# Fitting a nanobody to a DUF952 protein from Evansella

The chemical problem at this site is that greasy and charged side chains sit side by side. The target, a DUF952 domain-containing protein from Evansella, presents a hydrophobic patch (tryptophan, leucines and valines) bordered by acidic residues and lysines, and a binder has to accommodate both. All structures and binding effects here are model predictions, so experiments might show otherwise.

Target sequence: MIYHILTAEEWEAALKEEQYWPESVDEEGYIHCFTDQQLKTADGSAYPPGKELVLLKIDSAKLDNLVIFEDLNESGTMYPHVYGYLNLDAVVSVTQIANNDTADLTKYIREA

Starting nanobody: EVQLVESGGGLVQAGGSLRLSCVASGITLGNNGLAWYRQPPGNERDWVATIFFDQTAYADSVKGRFTVSRDNAKNTLYLQMNSLEPEDTATYYCWDKRNKIWGQGTLVTVSS

This is the structural model for those sequences.
């Protein structure tokens, strides 16, 4: 299982379009994801303040596009990257993160 | 035979309410990828609402007035439409993304 964090606005657009195609796919070629271990240390400051966030739990075996674990930013750990759009039938759970509360994302992992 | 059958359409006065049903046969409705679309006379088919697990999303034009829901025991998707306006006049279709099946449509006419 891999995880992705996006805004509620992005998630609503994905539901309308029936796929998730963020700008990062066009600009960088991939969607940045997390393992459950990496989600414990995820930096909440990377997300827009004041926007509600959504956590996607993704079954990587159901993805249409390739997942590559790589450390493009030389951070010392390999992150899962989805090289293309995210087909929504690979999503196994959707969790709302209230008030952009990214200080402790581990409470959302236990619910999965 | 696999099909989705909508019902509950008809003629209604502005300000009125209707509840549309979409019953699946030959398949089981899943937890994801269920939506309502509508096609106003002479126009393109427009997205109305989606239900994805416990998450719902709505077009701006219907937010606060329409509610999508489902009953898994009855294999049925619903659209509750309140405070109907003449601009809501359209043929309404249910869509099952996972199985890639459209319903045949039910006509809603809202008179002023």
């Amino acid at each position: 299982m891999i995880y992705h964090i996006l805004t509620a606005e992005e998630w609503e657009a994905a539901l309308k379009e029936e796929q998730y195609w963020p700008e990062s796919v066009d600009e960088e070629g991939y969607i940045h994801c997390f393992t459950d271990q990496q989600l414990k240390t995820a930096d909440g400051s990377a997300y827009p303040p004041g926007k509600e966030l959504v956590l996607l739990k993704i079954d990587s075996a159901k993805l249409d596009n390739l997942v590559i674990f790589e450390d493009l930013n030389e951070s010392g750990t390999m992150y899962p990257h989805v090289y293309g759009y995210l087909n929504l039938d690979a999503v196994v759970s959707v969790t709302q993160i209230a008030n952009n509360d990214t200080a402790d994302l581990t409470k959302y992992i236990r619910e999965a | 035979e696999v099909q989705l059958v909508e019902s509950g359409g008809g003629l209604v006065q502005a300000g009125g309410s209707l509840r549309l049903s979409c019953v699946a046969s030959g398949i089981t409705l899943g937890n994801n990828g269920l939506a309502w679309y509508r096609q106003p006379p002479g126009n393109e088919r427009d997205w109305v609402a989606t239900i994805f697990f416990d998450q719902t999303a709505y077009a701006d034009s219907v937010k606060g007035r329409f509610t999508v829901s489902r009953d898994n025991a009855k294999n049925t998707l619903y659209l509750q439409m309140n405070s109907l306006e003449p601009e809501d006049t359209a043929t309404y279709y249910c869509w099952d993304k996972r199985n890639k099946i459209w319903g045949q449509g039910t006509l809603v006419t809202v008179s002023s």

Numbering is sequential along each chain, not an antibody scheme. Each trial was compared with the parent, meaning the best design up to that point.

## The polar contacts at target Glu18 and Gln96

Trial 1 made the CDR3 replacement Lys97→His. The lysine lay against target Glu18 and formed a salt bridge with it. The variant was predicted to grip the target less firmly than the parent, and it had no reliable pose. Histidine is shorter and mostly neutral, so it probably could not sustain the bridge.

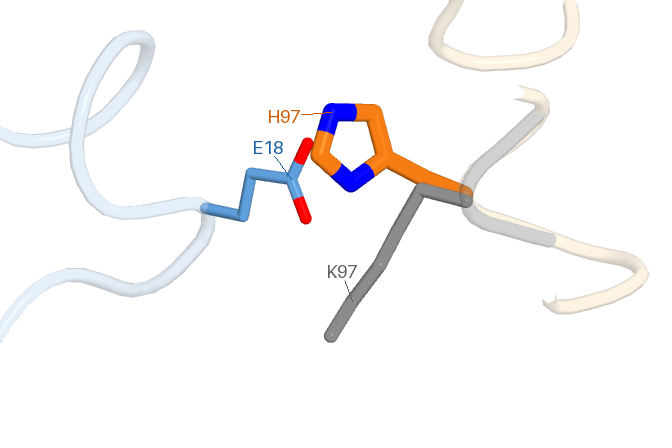
Lys97→His near target Glu18, with the variant laid onto the parent's pose (old side chain gray, new one orange, target residues blue). These views use one predicted model apiece and draw its polar contacts as dashes; a bond that most other predictions lack is treated as absent in the text.

Trial 2 combined Tyr58→His and Trp95→Asn. Tyr58 grazed target Glu12, while Trp95 rested on target Glu18 and hydrogen-bonded to it. For predicted binding, the pair was detrimental. The pose became uncertain, and although losing the indole is the natural suspect, either replacement could have contributed.

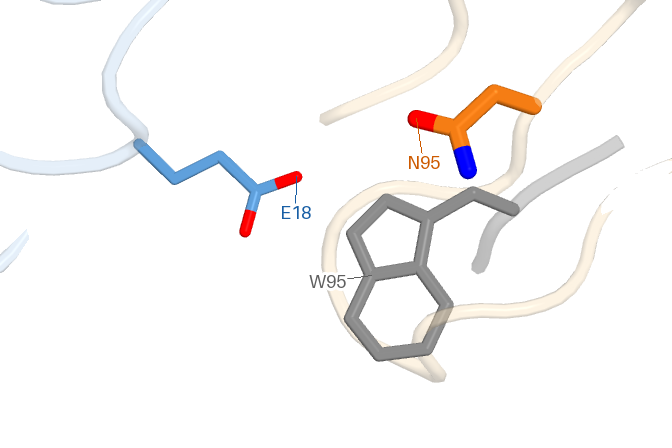
Trp95→Asn beside target Glu18.

Trial 3 tried Gln55→Glu in CDR2, where the glutamine touched target Val94 and hydrogen-bonded to target Gln96. This was expected to lower affinity. No dependable pose emerged. Glutamate keeps the shape but gives up the amide donor and brings negative charge to an already acidic surface, which may explain the loss.

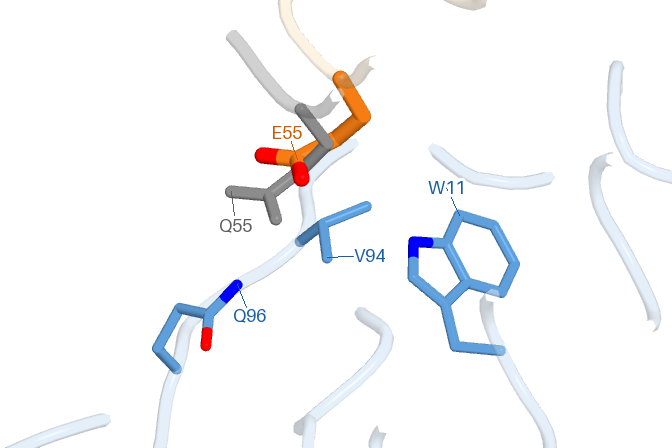
Gln55→Glu with target Trp11, Val94 and Gln96.

## The hydrophobic patch and its rim

Trial 4 tested Phe53→Leu, at a ring that leaned on target Val92. Predicted affinity increased, and this variant became the parent. Leucine only brushed target Val91, Val92 and Ser93, and the binder's Phe52 lost its contact with target Val94. The contacts do not explain the gain.

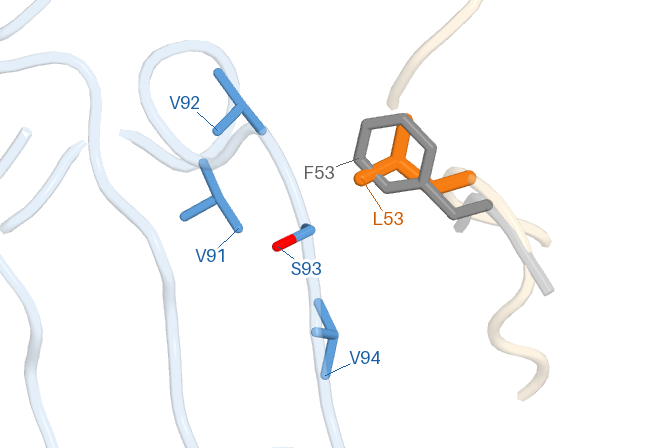
Phe53→Leu alongside target Val91, Val92, Ser93 and Val94.

Trial 5 was Phe52→Tyr. The phenylalanine nestled among target Trp11, Leu15, Leu88 and Val91. On the prediction, I'd call this a heavy loser for binding. The model could not place the variant with confidence, plausibly because the added hydroxyl would be buried among nonpolar groups.

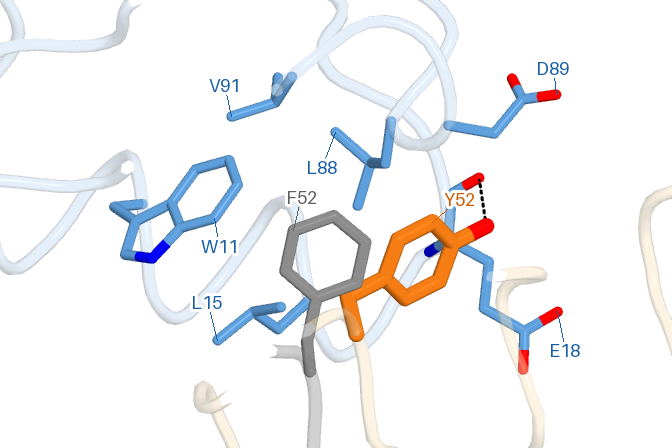
Phe52→Tyr among target Trp11, Leu15, Leu88 and Val91.

Trial 6 made Asn32→Tyr in CDR1, where the asparagine just reached target Asp89. Computed recognition of the target was poorer than in the parent. Tyrosine made fuller contact with Asp89, but an aromatic ring may be little compensation for crowding a solvated carboxylate.

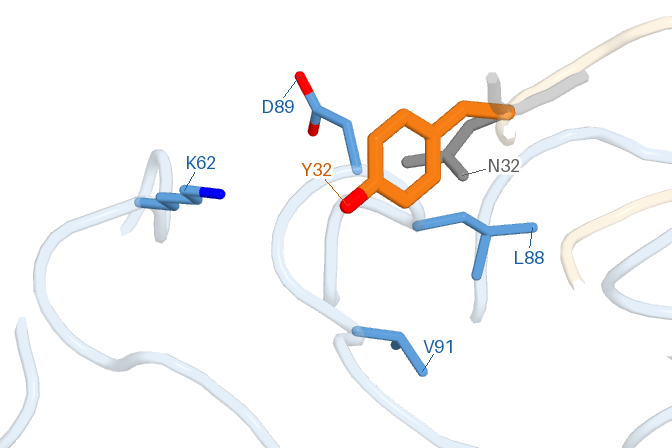
Asn32→Tyr near target Lys62, Leu88, Asp89 and Val91.

Trial 7 paired Phe52→Trp, in the hydrophobic patch, with Gln55→Leu, against target Val94. The resulting binder was predicted to hold the target far less firmly, and its pose was unresolved. The indole may be too large for the space, but the leucine's share of the damage is unknown.

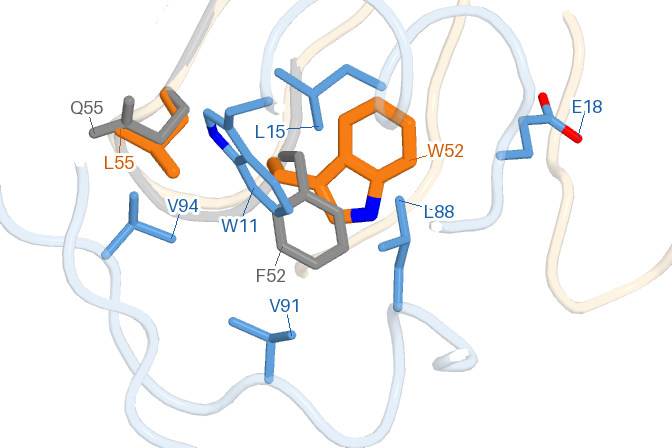
Phe52→Trp and Gln55→Leu laid onto the parent's pose, with target Trp11, Leu15, Leu88, Val91 and Val94.

Trial 8 combined Leu53→Ala and Gln55→Met. The leucine skimmed target Val91 to Ser93, and the glutamine contacted target Val94. As far as modelled binding went, this was strongly detrimental. There was no trustworthy pose, so I can't separate the lost bulk at 53 from the lost amide at 55.

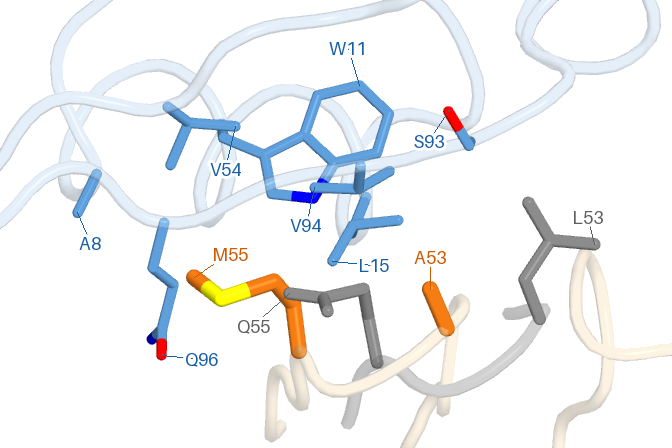
Leu53→Ala and Gln55→Met with target Trp11, Leu15, Ser93, Val94 and Gln96.

Trial 9 lengthened a side chain with Asp54→Glu. The aspartate had only a glancing contact with target Val94. The replacement was expected to reduce affinity, and glutamate made no lasting target contact. Since the charge was unchanged, the shorter side chain may simply suit the CDR2 turn better.

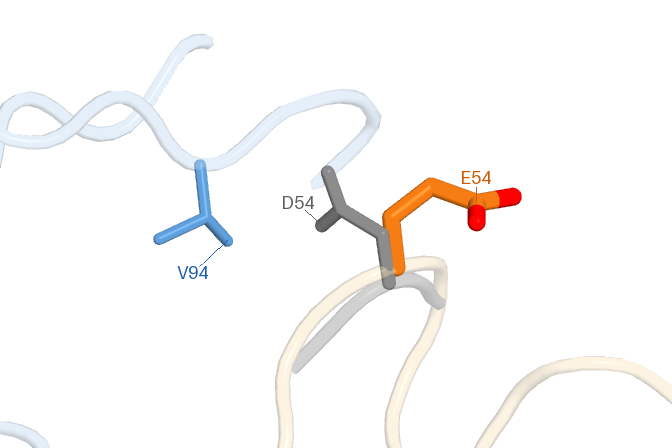
Asp54→Glu near target Val94.

## CDR3 and the edge of CDR2

Trial 10 made Trp95→Lys, replacing a hydrogen-bond donor to target Glu18. Computed affinity decreased relative to the parent, and the binding mode was uncertain. Lysine could in principle pair with glutamate, so the result suggests that the rigid indole supplied shape as well as a donor.

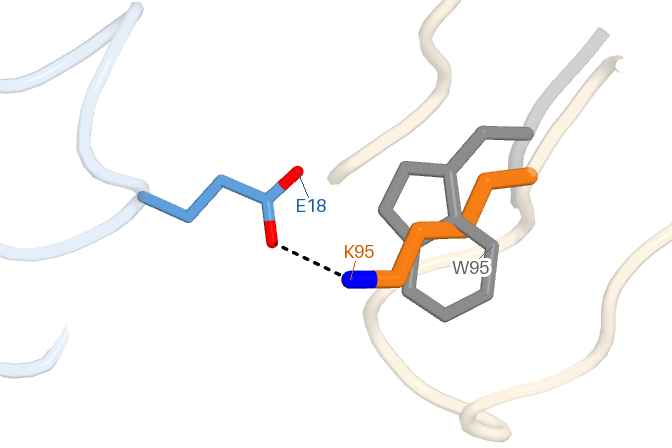
Trp95→Lys beside target Glu18.

Trial 11 tried Ala57→Thr, where the alanine's methyl sat against target Leu15. I'd call it a big loser for predicted binding. No convincing pose was found. A β-branched side chain probably does not fit this close to the target's helix.

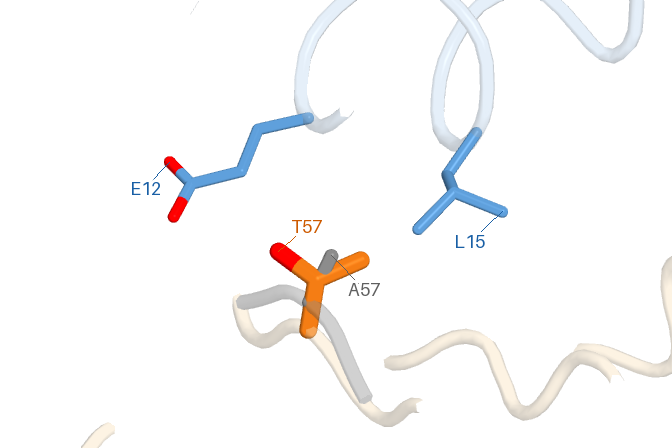
Ala57→Thr next to target Glu12 and Leu15.

Trial 12 tested Arg98→Ser, at a CDR3 position with no persistent target contact. Predicted recognition improved over the parent, and Ser98 was carried forward with Leu53. Serine did not engage the target either, so the contacts offer no explanation. An indirect effect on the loop is possible.

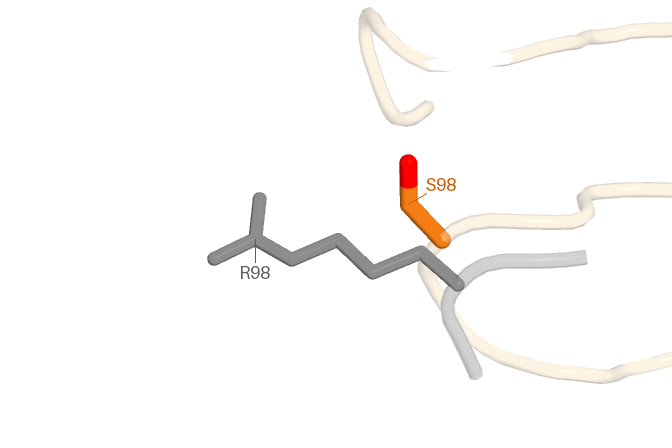
Arg98→Ser, with no target residue close enough to be drawn.

Trial 13 made Lys97→Leu at the salt bridge with target Glu18. This yielded a binder with a much weaker predicted grip. Leucine still touched Glu18 but could not pair with its charge. Elsewhere, binder Tyr37 gained a hydrogen bond to Glu18, Thr50 met target Leu15 and Phe52 regained target Val94, while Asn32 lost target Asp89. The gains apparently could not offset setting a greasy group against a carboxylate.

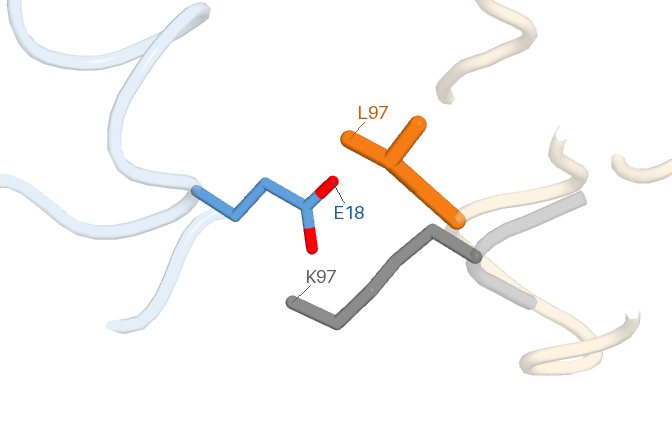
Lys97→Leu against target Glu18.

## The two flanks of the patch

Trial 14 combined Asn32→Arg and Gln55→Tyr. In this parent, Asn32 contacted target Asp89, and Gln55 touched target Val94 and hydrogen-bonded to target Gln96. For computed binding the pair was beneficial, and it was kept in the new parent.

Arg32 lay against Asp89 and hydrogen-bonded to the backbone of target Val91, though it came close to the like charge of target Lys62. Tyr55 spread across target Trp11, Glu12, Leu15, Val94 and Gln96, with a hydrogen bond to Glu12. In the binder, Phe52 recovered Val94, Leu53 settled onto target Ser93, and Ala57 shifted from Leu15 to Glu12. Tyrosine plausibly suits this boundary because its ring covers nonpolar surface while its hydroxyl reaches the acidic rim. Neither replacement was tried alone, so the credit belongs to the pair.

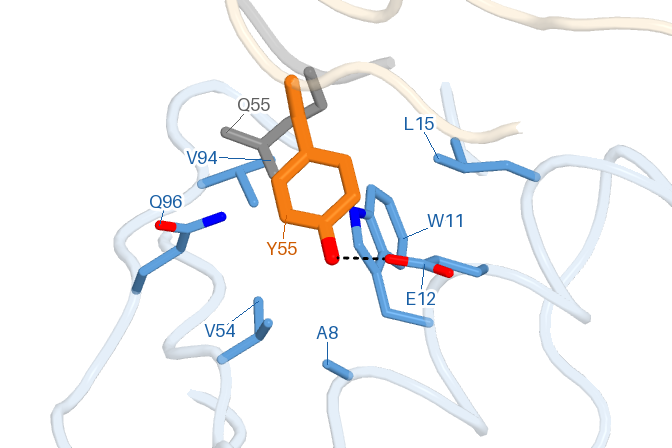
Gln55→Tyr with target Trp11, Glu12, Leu15, Val94 and Gln96.

## Around target Glu18 and Leu15

Trial 15 made Lys97→Glu, reversing the charge of the side chain bridged to target Glu18. This was expected to lower affinity. Glu97 stayed in contact with Glu18, presumably trading attraction for repulsion. Leucine had cost more against its own parent, so charge alone probably does not describe this position.

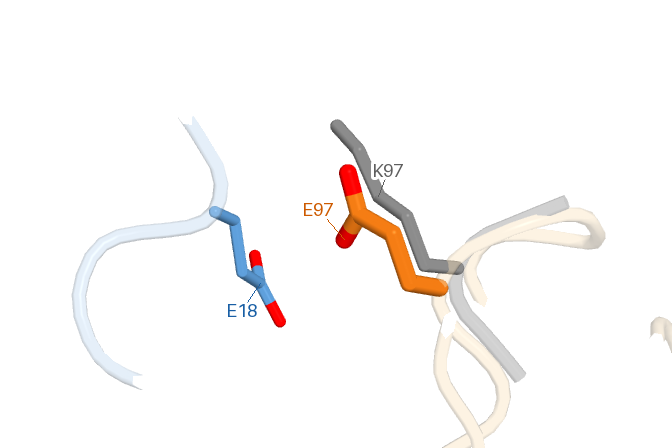
Lys97→Glu facing target Glu18.

Trial 16 tried Lys97→Gly, removing the partner of target Glu18 altogether. Modelled affinity fell relative to the parent. Glycine hardly reached Glu18, but binder Trp95 closed against it and binder Lys100 formed a substitute salt bridge. That rearrangement may have cushioned the loss.

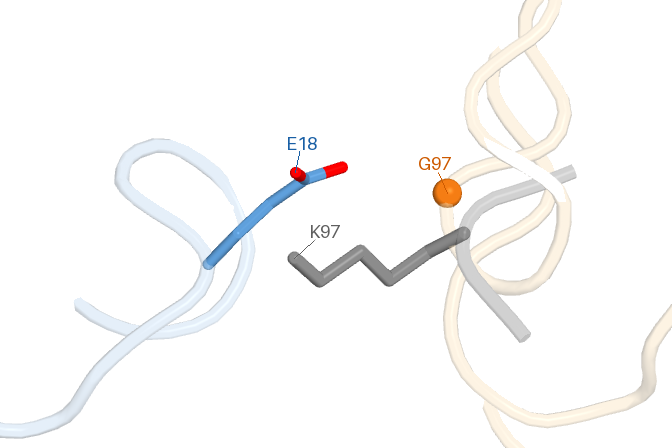
Lys97→Gly near target Glu18.

Trial 17 put a ring at the same salt-bridging position with Lys97→Tyr. Going by the prediction, I'd call it a major loser for binding. The pose was unreliable. As with leucine, a bulky neutral group seems a particularly poor neighbor for target Glu18.

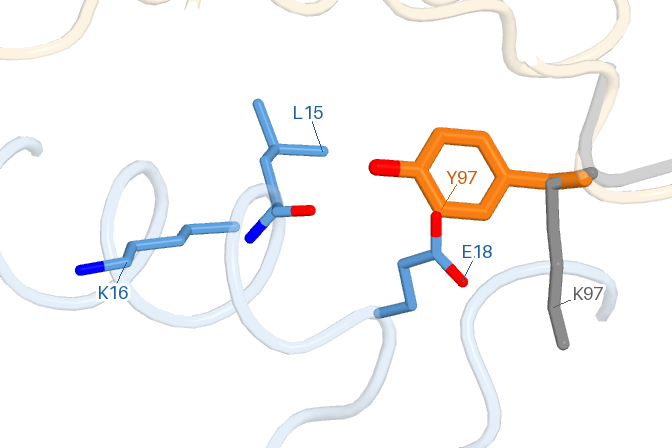
Lys97→Tyr laid onto the parent's pose, with target Leu15, Lys16 and Glu18.

Trial 18 paired Tyr55→Leu with Trp95→Asn. The tyrosine covered the edge of the patch and hydrogen-bonded to target Glu12, and the tryptophan donated to target Glu18. Predicted recognition was far poorer than in the parent, with no settled pose. Both replacements removed a ring and its hydrogen bond, so either or both could be responsible.

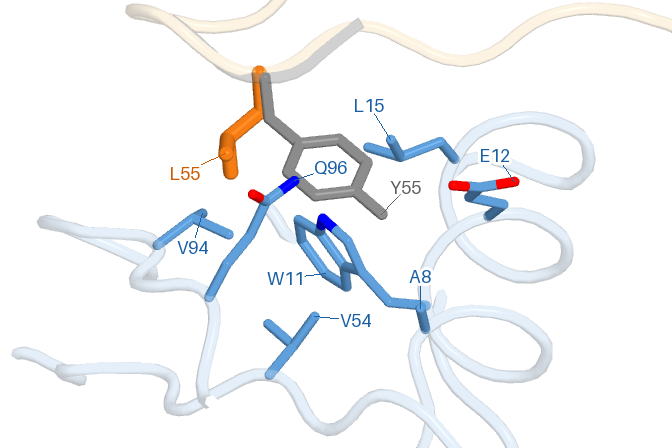
Tyr55→Leu laid onto the parent's pose, with target Trp11, Glu12, Leu15, Val94 and Gln96.

Trial 19 made Phe52→Arg, where the ring contacted target Trp11, Leu15, Leu88, Val91 and Val94. The variant was predicted to grip far less firmly, and it could not be placed reliably. Burying a charge among those side chains would probably carry a steep desolvation cost.

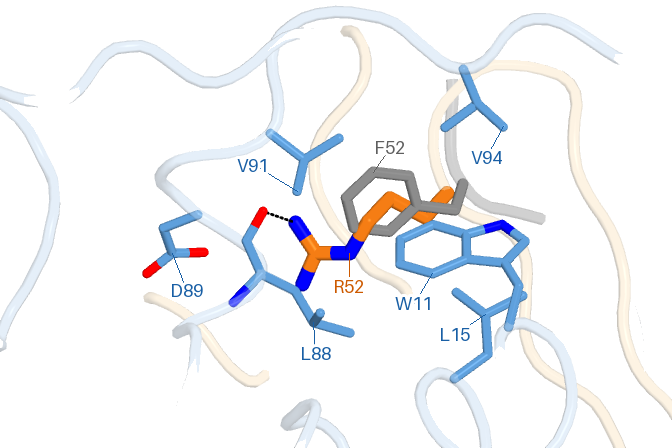
Phe52→Arg among target Trp11, Leu15, Leu88, Val91 and Val94.

## What the target asks of a binder

The best design came from trial 14 and carried Asn32→Arg, Phe53→Leu, Gln55→Tyr and Arg98→Ser. It was predicted to bind far better than the starting nanobody, with a confidently modelled interface.

Final nanobody: EVQLVESGGGLVQAGGSLRLSCVASGITLGNRGLAWYRQPPGNERDWVATIFLDYTAYADSVKGRFTVSRDNAKNTLYLQMNSLEPEDTATYYCWDKSNKIWGQGTLVTVSS

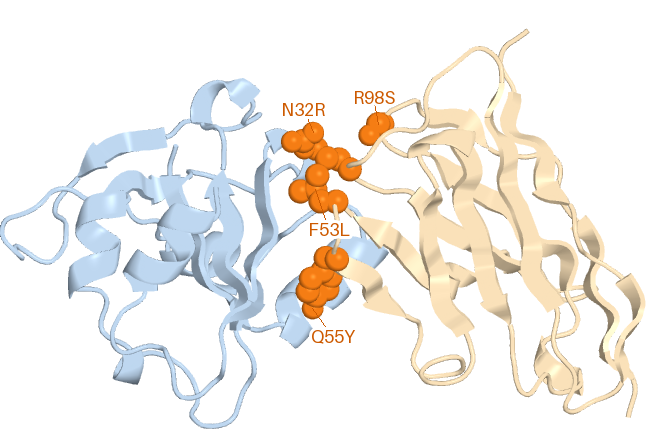
The final complex, with the target pale blue, the binder pale orange and the side chains that differ from the start as orange spheres.

The predictions favor a nonpolar center with polar partners around it. On the binder, that means phenylalanine at 52 in the hydrophobic patch, leucine at 53 along the target's strand, and a small alanine at 57 against its helix. Target Glu18 is best served by Trp95 as a donor and Lys97 as a counter-charge, while framework Trp47 rests on target Lys16. On the flanks, Tyr55 and Arg32 are favored as a pair, reaching target Glu12 and the Val91 backbone respectively. Serine at 98 and aspartate at 54 are also preferred, for reasons the contacts leave unclear.

The predictions argue most strongly against a hydroxyl or charge at 52, threonine at 57, and leucine or tyrosine at 97. They also disfavor glutamate at 55 or 97, tyrosine at 32, and giving up Trp95.